Designing a nanobody against a DUF2202 protein

A surface crowded with carboxylates is awkward to bind, because charged groups give up their water reluctantly and need new partners when buried. The target, a DUF2202 domain-containing protein from Methanothrix sp., poses this problem at a mostly helical site where acidic and nonpolar side chains lie close together.

Target sequence: VKRLLDRYSLPDPRMGEGEFANETLQDLYNDLVAQGSVSVRDALMAGAAIEEIDILDLEEYMAQTDKEDILLVYANLLRGSENHLRAFANNLERQRVEYTPQYLSEEEYRSIMEA

Starting nanobody: EVQLVESGGGLVQPGGSLRLSCAASGYTFRIIVMGWYRQAPGKGREFVAAITRGGGTGYADSVKGRFTISRDNSKNTVYLQMNSLRAEDTAVYYCAALYLGPRLVRYWGQGTQVTVSS

Predicted structure:
């Protein structure tokens, strides 16, 4: 989990395509559940945490540049990560688990979920 | 609609300090980055500092170690503490906010003058 979190913290533009990164995360999630290494709940919790870290990292990258074309790319990636976080949280709700943000502030998390 | 109001500018001697404030009002829930830019006469606008919704900060190389960006508990007001001011810091300082709605929008304040002179 920590290595996956570190991996998704890298500022590599290749990791910026949400569907590609999402597909990689989905594959890891499916493998861990299939191997019996984690429960579905634990895998969803890990996925949500990774998206929170990506959101924080993207915001930090956006604060470090004033180039509008780069900012637009980061904004689209940020929107994607927010969509993924909502999806993980909604799936946890179906598992009767109320997700509490692990990295985002409660206020920022609420803002994302209510968007 | 987001409105940004700067304050705290003025005249200061070299080596002195000033603290700028920028208060955001209106639909502020989706502001993801707030920060400061400056523009000296006859020059382009340049980035100074920014702070994210999550608390991350960024600084231009020319101000690192001298300027500090922060924000209040409500997260609607950001501050720029400017220490060890130099003549080259003289500029109009603009507050900026990045708003992530259906589109990415940058809002600007009207600016506050900072003058560093003997």
């Amino acid at each position: 989990v920590k290595r996956l979190l570190d991996r998704y913290s890298l500022p590599d533009p290749r990791m910026g395509e949400g569907e590609f990164a999402n597909e990689t995360l989905q594959d890891l999630y499916n493998d861990l559940v299939a191997q019996g290494s984690v429960s579905v709940r634990d895998a969803l919790m890990a996925g949500a945490a990774i998206e929170e870290i990506d959101i924080l990292d993207l915001e930090e990258y956006m604060a470090q540049t004033d180039k509008e074309d780069i900012l637009l790319v980061y904004a689209n990636l940020l929107r994607g990560s927010e969509n993924h976080l909502r999806a993980f949280a909604n799936n946890l709700e179906r598992q009767r688990v109320e997700y509490t943000p692990q990295y985002l502030s409660e206020e920022e998390y609420r803002s994302i979920m209510e968007a | 609609e987001v409105q940004l109001v700067e304050s705290g500018g003025g005249l200061v001697q070299p080596g002195g300090s000033l603290r700028l404030s920028c208060a955001a009002s209106g639909y502020t829930f989706r502001i993801i980055v707030m920060g400061w830019y400056r523009q000296a006469p006859g020059k382009g606008r340049e980035f100074v500092a920014a702070i994210t919704r999550g608390g991350g900060t960024g600084y231009a190389d020319s101000v690192k170690g001298r300027f500090t960006i922060s924000r209040d508990n409500s997260k609607n007001t950001v501050y720029l503490q400017m220490n060890s001011l130099r003549a080259e810091d003289t500029a109009v300082y603009y507050c900026a906010a990045l708003y992530l709605g259906p589109r990415l929008v940058r809002y600007w304040g009207q600016g506050t003058q900072v003058t560093v002179s003997s």

All structures and binding outcomes here are computed predictions, not laboratory measurements. Numbering is sequential along each chain, and residues belong to the binder unless marked as the target's. Each design modifies the baseline, meaning the best design so far. The first baseline is the starting nanobody, which has no reliable modelled pose.

Relative to the baseline, changing isoleucine 32 to valine and leucine 104 to phenylalanine makes a poorer predicted binder. The changes shorten a side chain in the CDR1 loop and add an aromatic ring in CDR3, but neither version is placed firmly enough to explain the result.

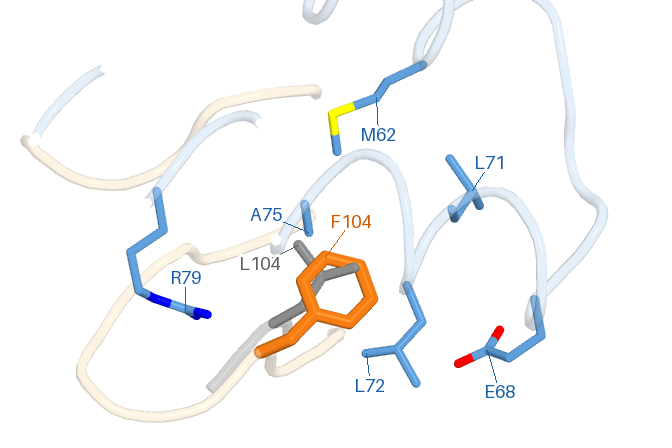
Leucine 104 to phenylalanine near target Met62, Leu71 and Ala75, with the old side chain gray, the new one orange and target residues blue. Throughout, dashed lines are the polar contacts of just the one model drawn; the text follows the consensus of the predictions, so the two can differ.

With arginine 30 changed to lysine and leucine 104 to tryptophan, the design is predicted to underperform the baseline. CDR1 keeps its charge, CDR3 gains bulk, and the pose remains uncertain.

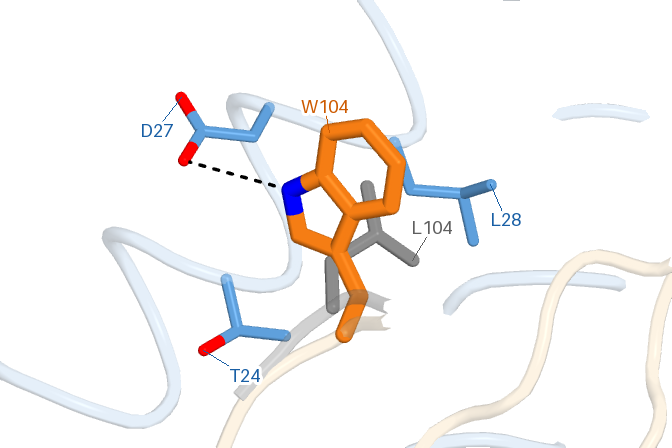
Leucine 104 to tryptophan with target Thr24, Asp27 and Leu28, the old binder overlaid on the new pose.

For arginine 53 to glutamine, predicted binding deteriorates. Removing a positive charge from CDR2 may be costly against an acidic target, though no dependable pose confirms this.

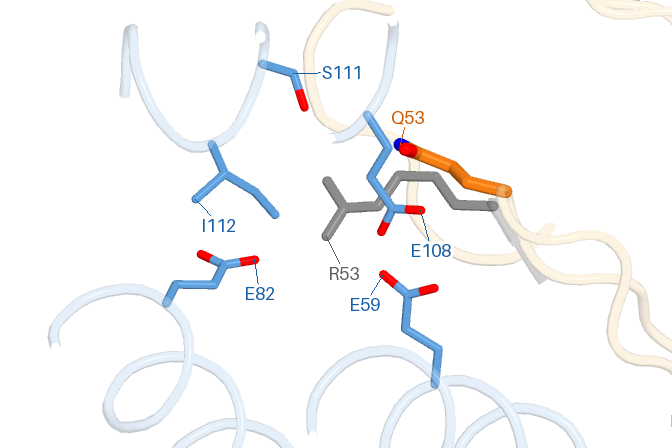
Arginine 53 to glutamine with target Glu59, Glu82 and Glu108.

Changing glycine 54 to tyrosine and leucine 98 to lysine makes a weaker modelled binder than the baseline. CDR2 gains a ring and CDR3 a charge, with no trustworthy contacts to show which matters.

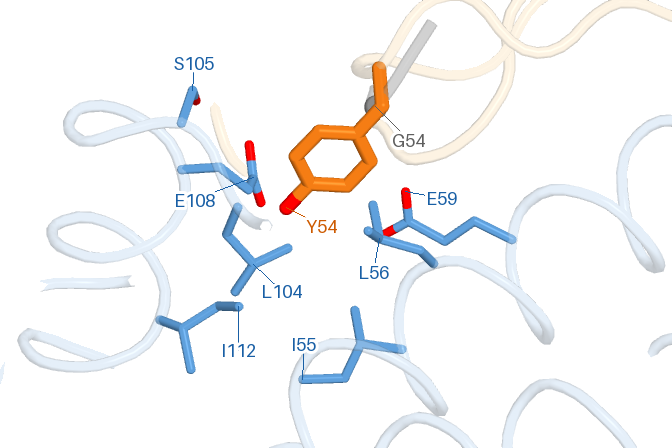
Glycine 54 to tyrosine with target Leu56, Glu59 and Glu108.

With glycine 58 changed to threonine, the design is predicted to outperform the baseline by far. The nanobody now takes a definite pose, with Thr58 in CDR2 resting against target Gln64. The small branched side chain probably adds contact surface and may restrain a flexible backbone. This becomes the baseline.

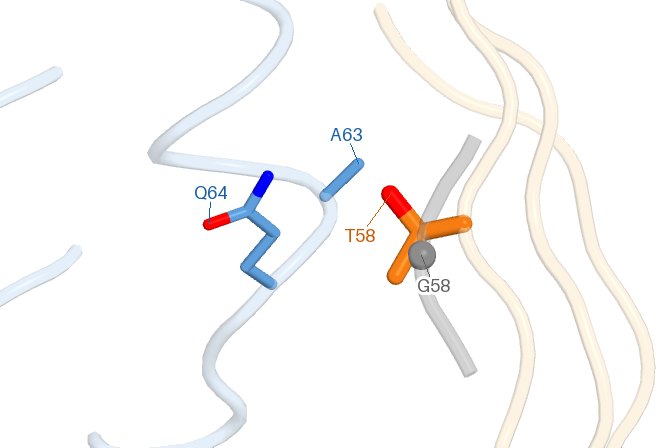
Glycine 58 to threonine with target Ala63 and Gln64.

For phenylalanine 29 to glutamate, predicted binding improves, and the change is kept. In CDR1, Phe29 only grazes target Ser111 and Glu114, whereas Glu29 hydrogen bonds to that serine through its backbone. Lys75 also gains a salt bridge to target Glu107. These gains apparently outweigh putting a like charge near target Glu114.

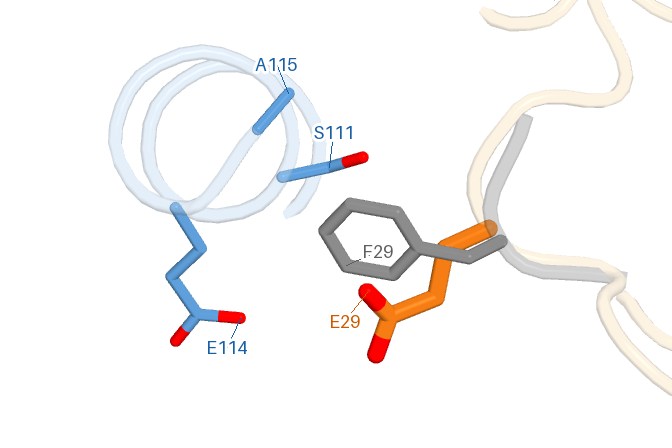
Phenylalanine 29 to glutamate with target Ser111, Glu114 and Ala115.

Relative to the baseline, changing valine 33 to isoleucine, glycine 54 to serine and arginine 103 to glutamate makes a poorer predicted binder. Ile33 in CDR1 meets target Met62 and Ala63 as valine does, and CDR3 position 103 only brushes target Arg79 with either charge. Ser54, however, lacks the backbone hydrogen bonds that glycine makes to target Glu59 and Glu108. Thr52 also loses its packing against target Glu60, as does Leu98 against target Met62.

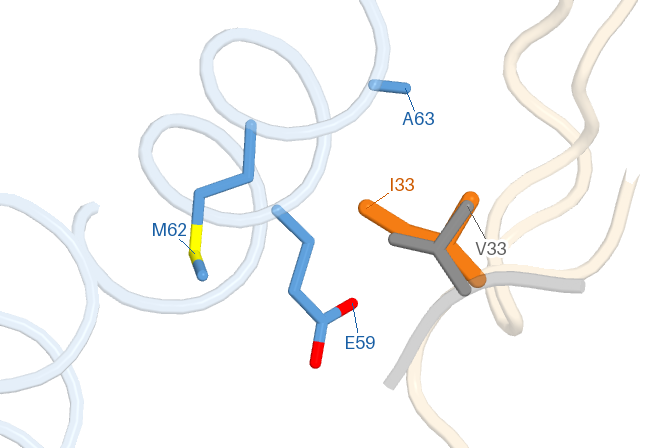
Valine 33 to isoleucine with target Glu59, Met62 and Ala63.

With glycine 54 changed to serine and arginine 103 to glutamate, the design is again expected to underperform. The same backbone bonds disappear, and Tyr37 and Arg106 let go of target Asp66. Ile33 is therefore not needed for a decline.

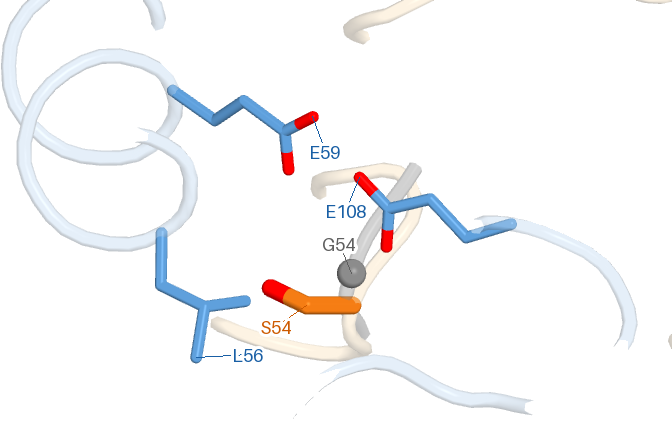
Glycine 54 to serine with target Leu56, Glu59 and Glu108.

For threonine 52 to asparagine, predicted binding deteriorates sharply. Thr52 in CDR2 lies against target Glu59 and Glu60, and with asparagine the pose becomes uncertain. In this version of the loop, the amide seems unable to replace that packing.

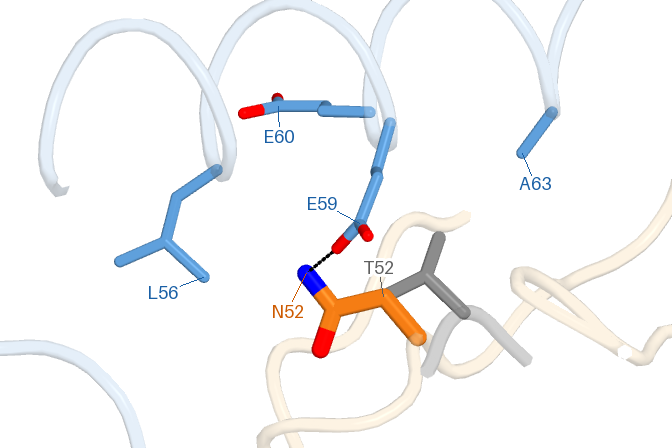
Threonine 52 to asparagine with target Glu59, Glu60 and Ala63.

Changing valine 33 to isoleucine, threonine 52 to asparagine and glycine 54 to serine makes a weaker modelled binder than the baseline. Yet Asn52 now hydrogen bonds to target Glu59, and Ser54 to target Ser105 and Glu108. Ile33 extends its packing to target Glu59, while Ile32 leaves target Leu78 and Tyr37 trades target Asp66 for nearby backbone. These mixed shifts do not clearly explain the decline.

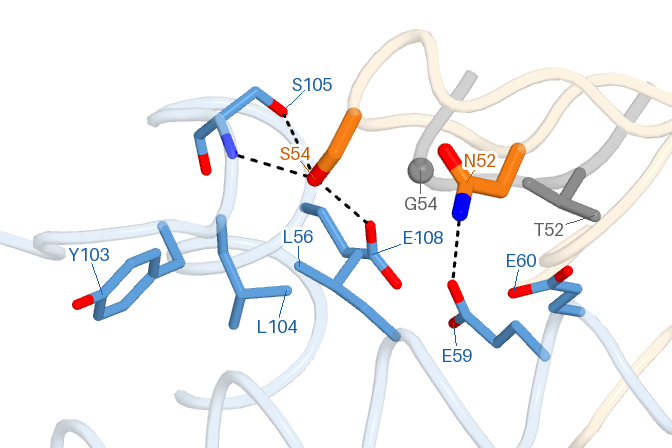
Threonine 52 to asparagine and glycine 54 to serine with target Glu59, Ser105 and Glu108.

With threonine 52 changed to asparagine, glycine 54 to serine and tyrosine 99 to glutamate, the design is predicted to outperform the baseline, and all three are kept. Asn52 and Ser54 make the same hydrogen bonds as in the previous design, their amide and hydroxyl being suitable donors for carboxylates. Arg45 replaces Arg106 in a salt bridge with target Asp66. CDR3 position 99 has no lasting target contact in either form, so the advantage over the previous design could reflect an indirect effect of Glu99, the retention of Val33, or both.

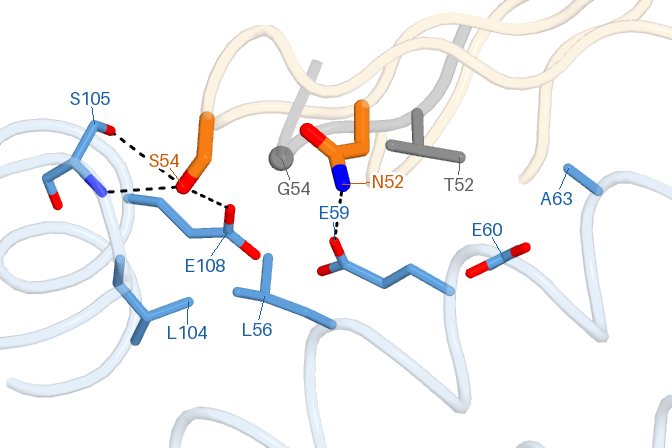
Threonine 52 to asparagine and glycine 54 to serine with target Glu59, Glu60, Ser105 and Glu108.

For arginine 53 to tyrosine together with serine 54 to arginine, predicted binding deteriorates greatly, leaving no reliable pose. In the baseline, Arg53 forms salt bridges with target Glu59, Glu82 and Glu108. Moving the charge one position along apparently cannot replace these, and it also removes the serine hydroxyl.

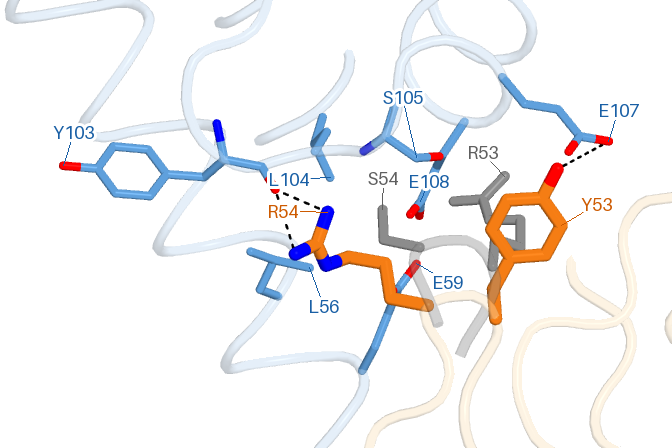
Arginine 53 to tyrosine and serine 54 to arginine with target Glu59, Ser105 and Glu108.

Relative to the baseline, changing alanine 50 to proline and leucine 100 to histidine makes a far poorer predicted binder, with uncertain placement. Ala50 only skims target Ala63, while Leu100 nestles against target Ala75, Leu78 and Arg79. Proline may distort CDR2, or polar histidine may suit the greasy patch under CDR3 badly.

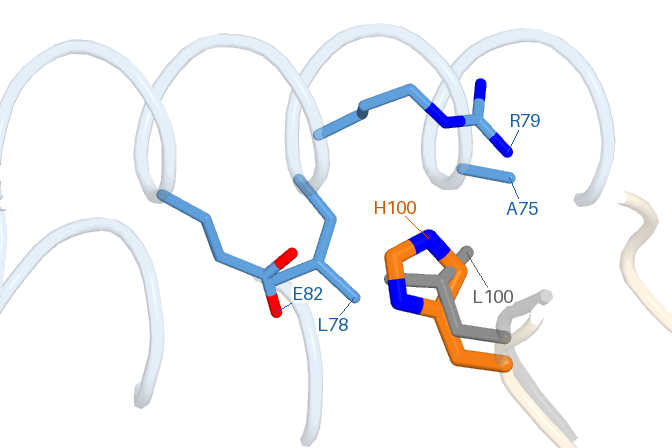
Leucine 100 to histidine with target Ala75, Leu78 and Arg79.

With asparagine 52 changed to histidine and proline 102 to aspartate, the design is expected to fall far short of the baseline. Beforehand, Asn52 hydrogen bonds to target Glu59, and the Pro102 backbone to target Arg79. Afterwards no pose is dependable, perhaps because histidine crowds CDR2 or losing proline loosens CDR3.

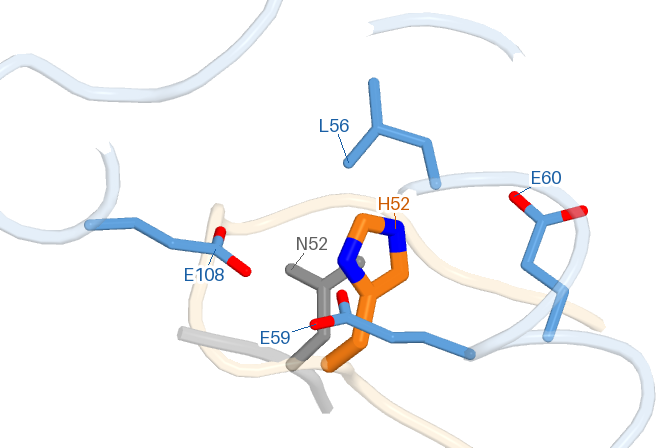
Asparagine 52 to histidine with target Leu56, Glu59 and Glu60.

For threonine 58 to arginine, predicted binding deteriorates steeply. Arginine keeps threonine's contact with target Glu60 and Gln64 and even forms a salt bridge with the former, while Glu29 comes near the like charge of target Glu107. The contacts do not readily explain so large a loss.

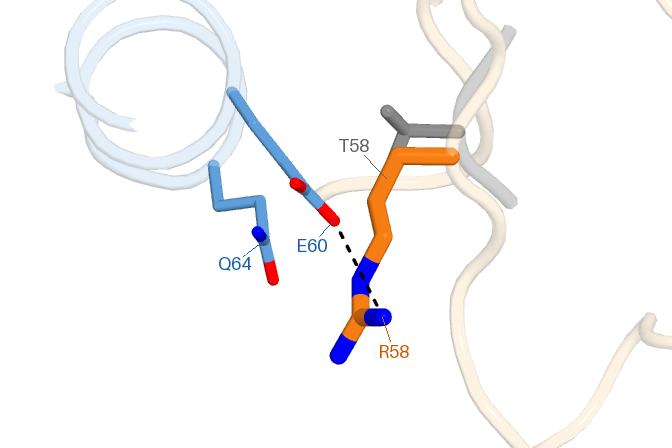
Threonine 58 to arginine with target Glu60 and Gln64.

Changing valine 33 to glutamate, arginine 53 to lysine and arginine 106 to asparagine makes a much weaker modelled binder, without a settled pose. An acid replaces the nonpolar contact with target Ala63, lysine has less capacity than arginine to bridge several carboxylates, and asparagine may not reach the backbone of target Thr65 as Arg106 does. Any of these could contribute.

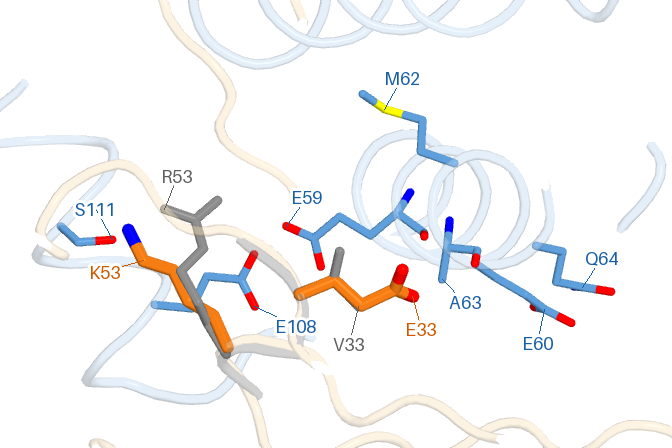
Valine 33 to glutamate and arginine 53 to lysine, overlaid on the earlier pose, with target Glu59, Ala63 and Glu108.

With alanine 50 changed to methionine and glycine 101 to leucine, the design is predicted to underperform the baseline. Met50 leans on target Ala63, and Leu101 on target Arg79, whose hydrogen bond passes from the Gly101 backbone to that of Leu100. However, Arg30 loses its salt bridge to target Glu82, and Ile32 leaves target Glu59 and Met62, suggesting that the added bulk displaces CDR1.

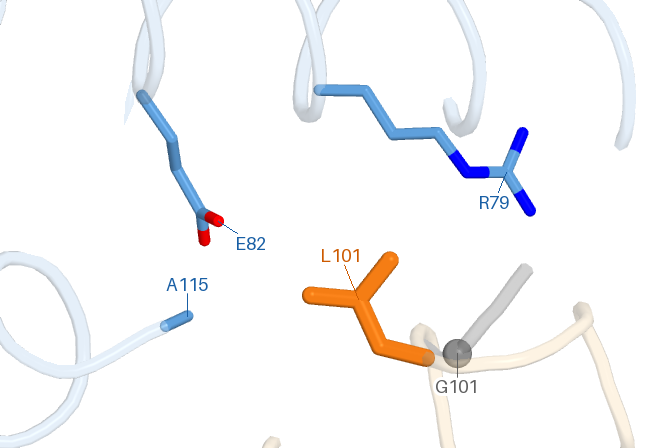
Glycine 101 to leucine with target Arg79, Glu82 and Ala115.

For serine 54 to arginine alone, predicted binding deteriorates severely and the pose becomes unreliable. Serine hydrogen bonds to target Ser105 and Glu108 at close range. Arginine is probably too large for that space, despite its complementary charge.

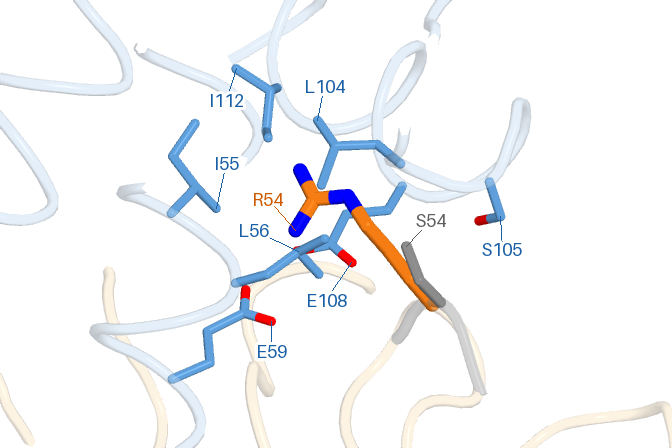
Serine 54 to arginine, overlaid on the earlier pose, with target Leu104, Ser105 and Glu108.

Relative to the baseline, changing glutamate 29 to tyrosine and arginine 103 to glutamate makes a better predicted binder, and both are kept. Tyr29 gives up the contact with target Ser111 and finds no steady replacement, while position 103 still only grazes target Arg79. Elsewhere, the Arg53 backbone gains a hydrogen bond to target Ser105 and Arg71 a salt bridge to target Glu107, although Ile32 and Leu100 lose some packing. The benefit seems indirect, possibly from removing a negative charge near target acids.

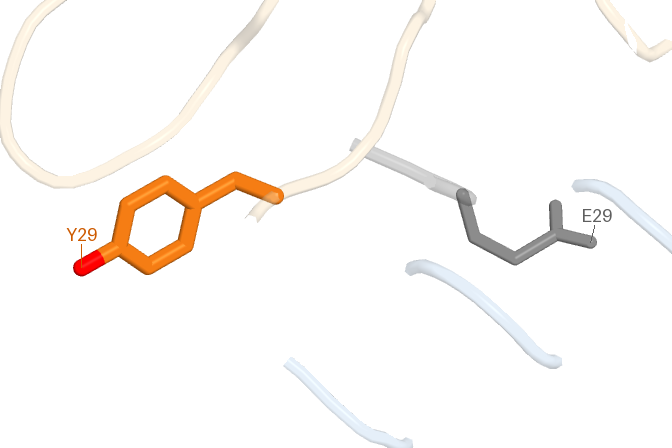
Glutamate 29 to tyrosine, the old binder overlaid on the new pose, with no target residue close enough to draw.

This last design is the best overall, predicted to bind far better than the start. It carries Tyr29, Asn52, Ser54, Thr58, Glu99 and Glu103.

Final nanobody: EVQLVESGGGLVQPGGSLRLSCAASGYTYRIIVMGWYRQAPGKGREFVAAINRSGGTTYADSVKGRFTISRDNSKNTVYLQMNSLRAEDTAVYYCAALELGPELVRYWGQGTQVTVSS

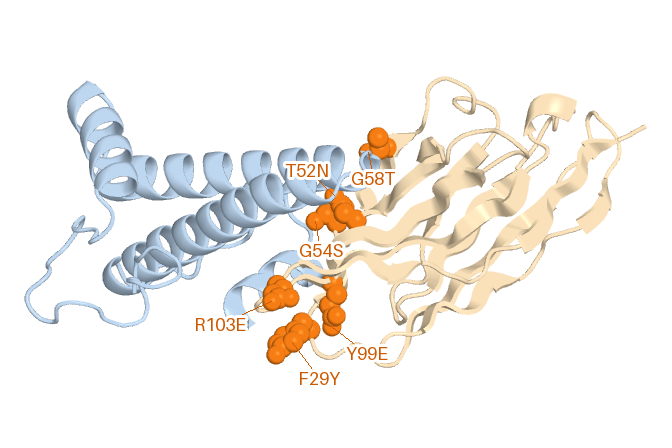
The final complex, with the target pale blue, the binder pale orange and side chains that differ from the start as orange spheres.

Against this target, the predictions favor compact polar side chains in CDR2. Thr58, lying against target Glu60 and Gln64, gives the clearest single gain. Asn52 bonds to target Glu59 and Ser54 to target Ser105 and Glu108, and they appear to work as a pair, since neither features in an improvement without the other.

Around them, the favored model has Arg30 paired with target Glu82, Arg45 with target Asp66, and Arg53 and Arg71 with target Glu107. Nonpolar Val33, Phe47, Leu98, Leu100 and Leu104 cover the patch formed by target Met62, Ala63, Leu71, Ala75 and Leu78. Tyr37 and Arg106 hydrogen bond to the target's backbone, while the backbone of Gly101 and Pro102 holds target Arg79.

The predictions disfavor bulk at position 54, arginine at 58 and replacing Arg53. Designs that alter the CDR3 leucines or enlarge Ala50 also fare worse, though those changes are never tested alone. Even on this acidic surface, positive charge appears to help only where the side chain fits.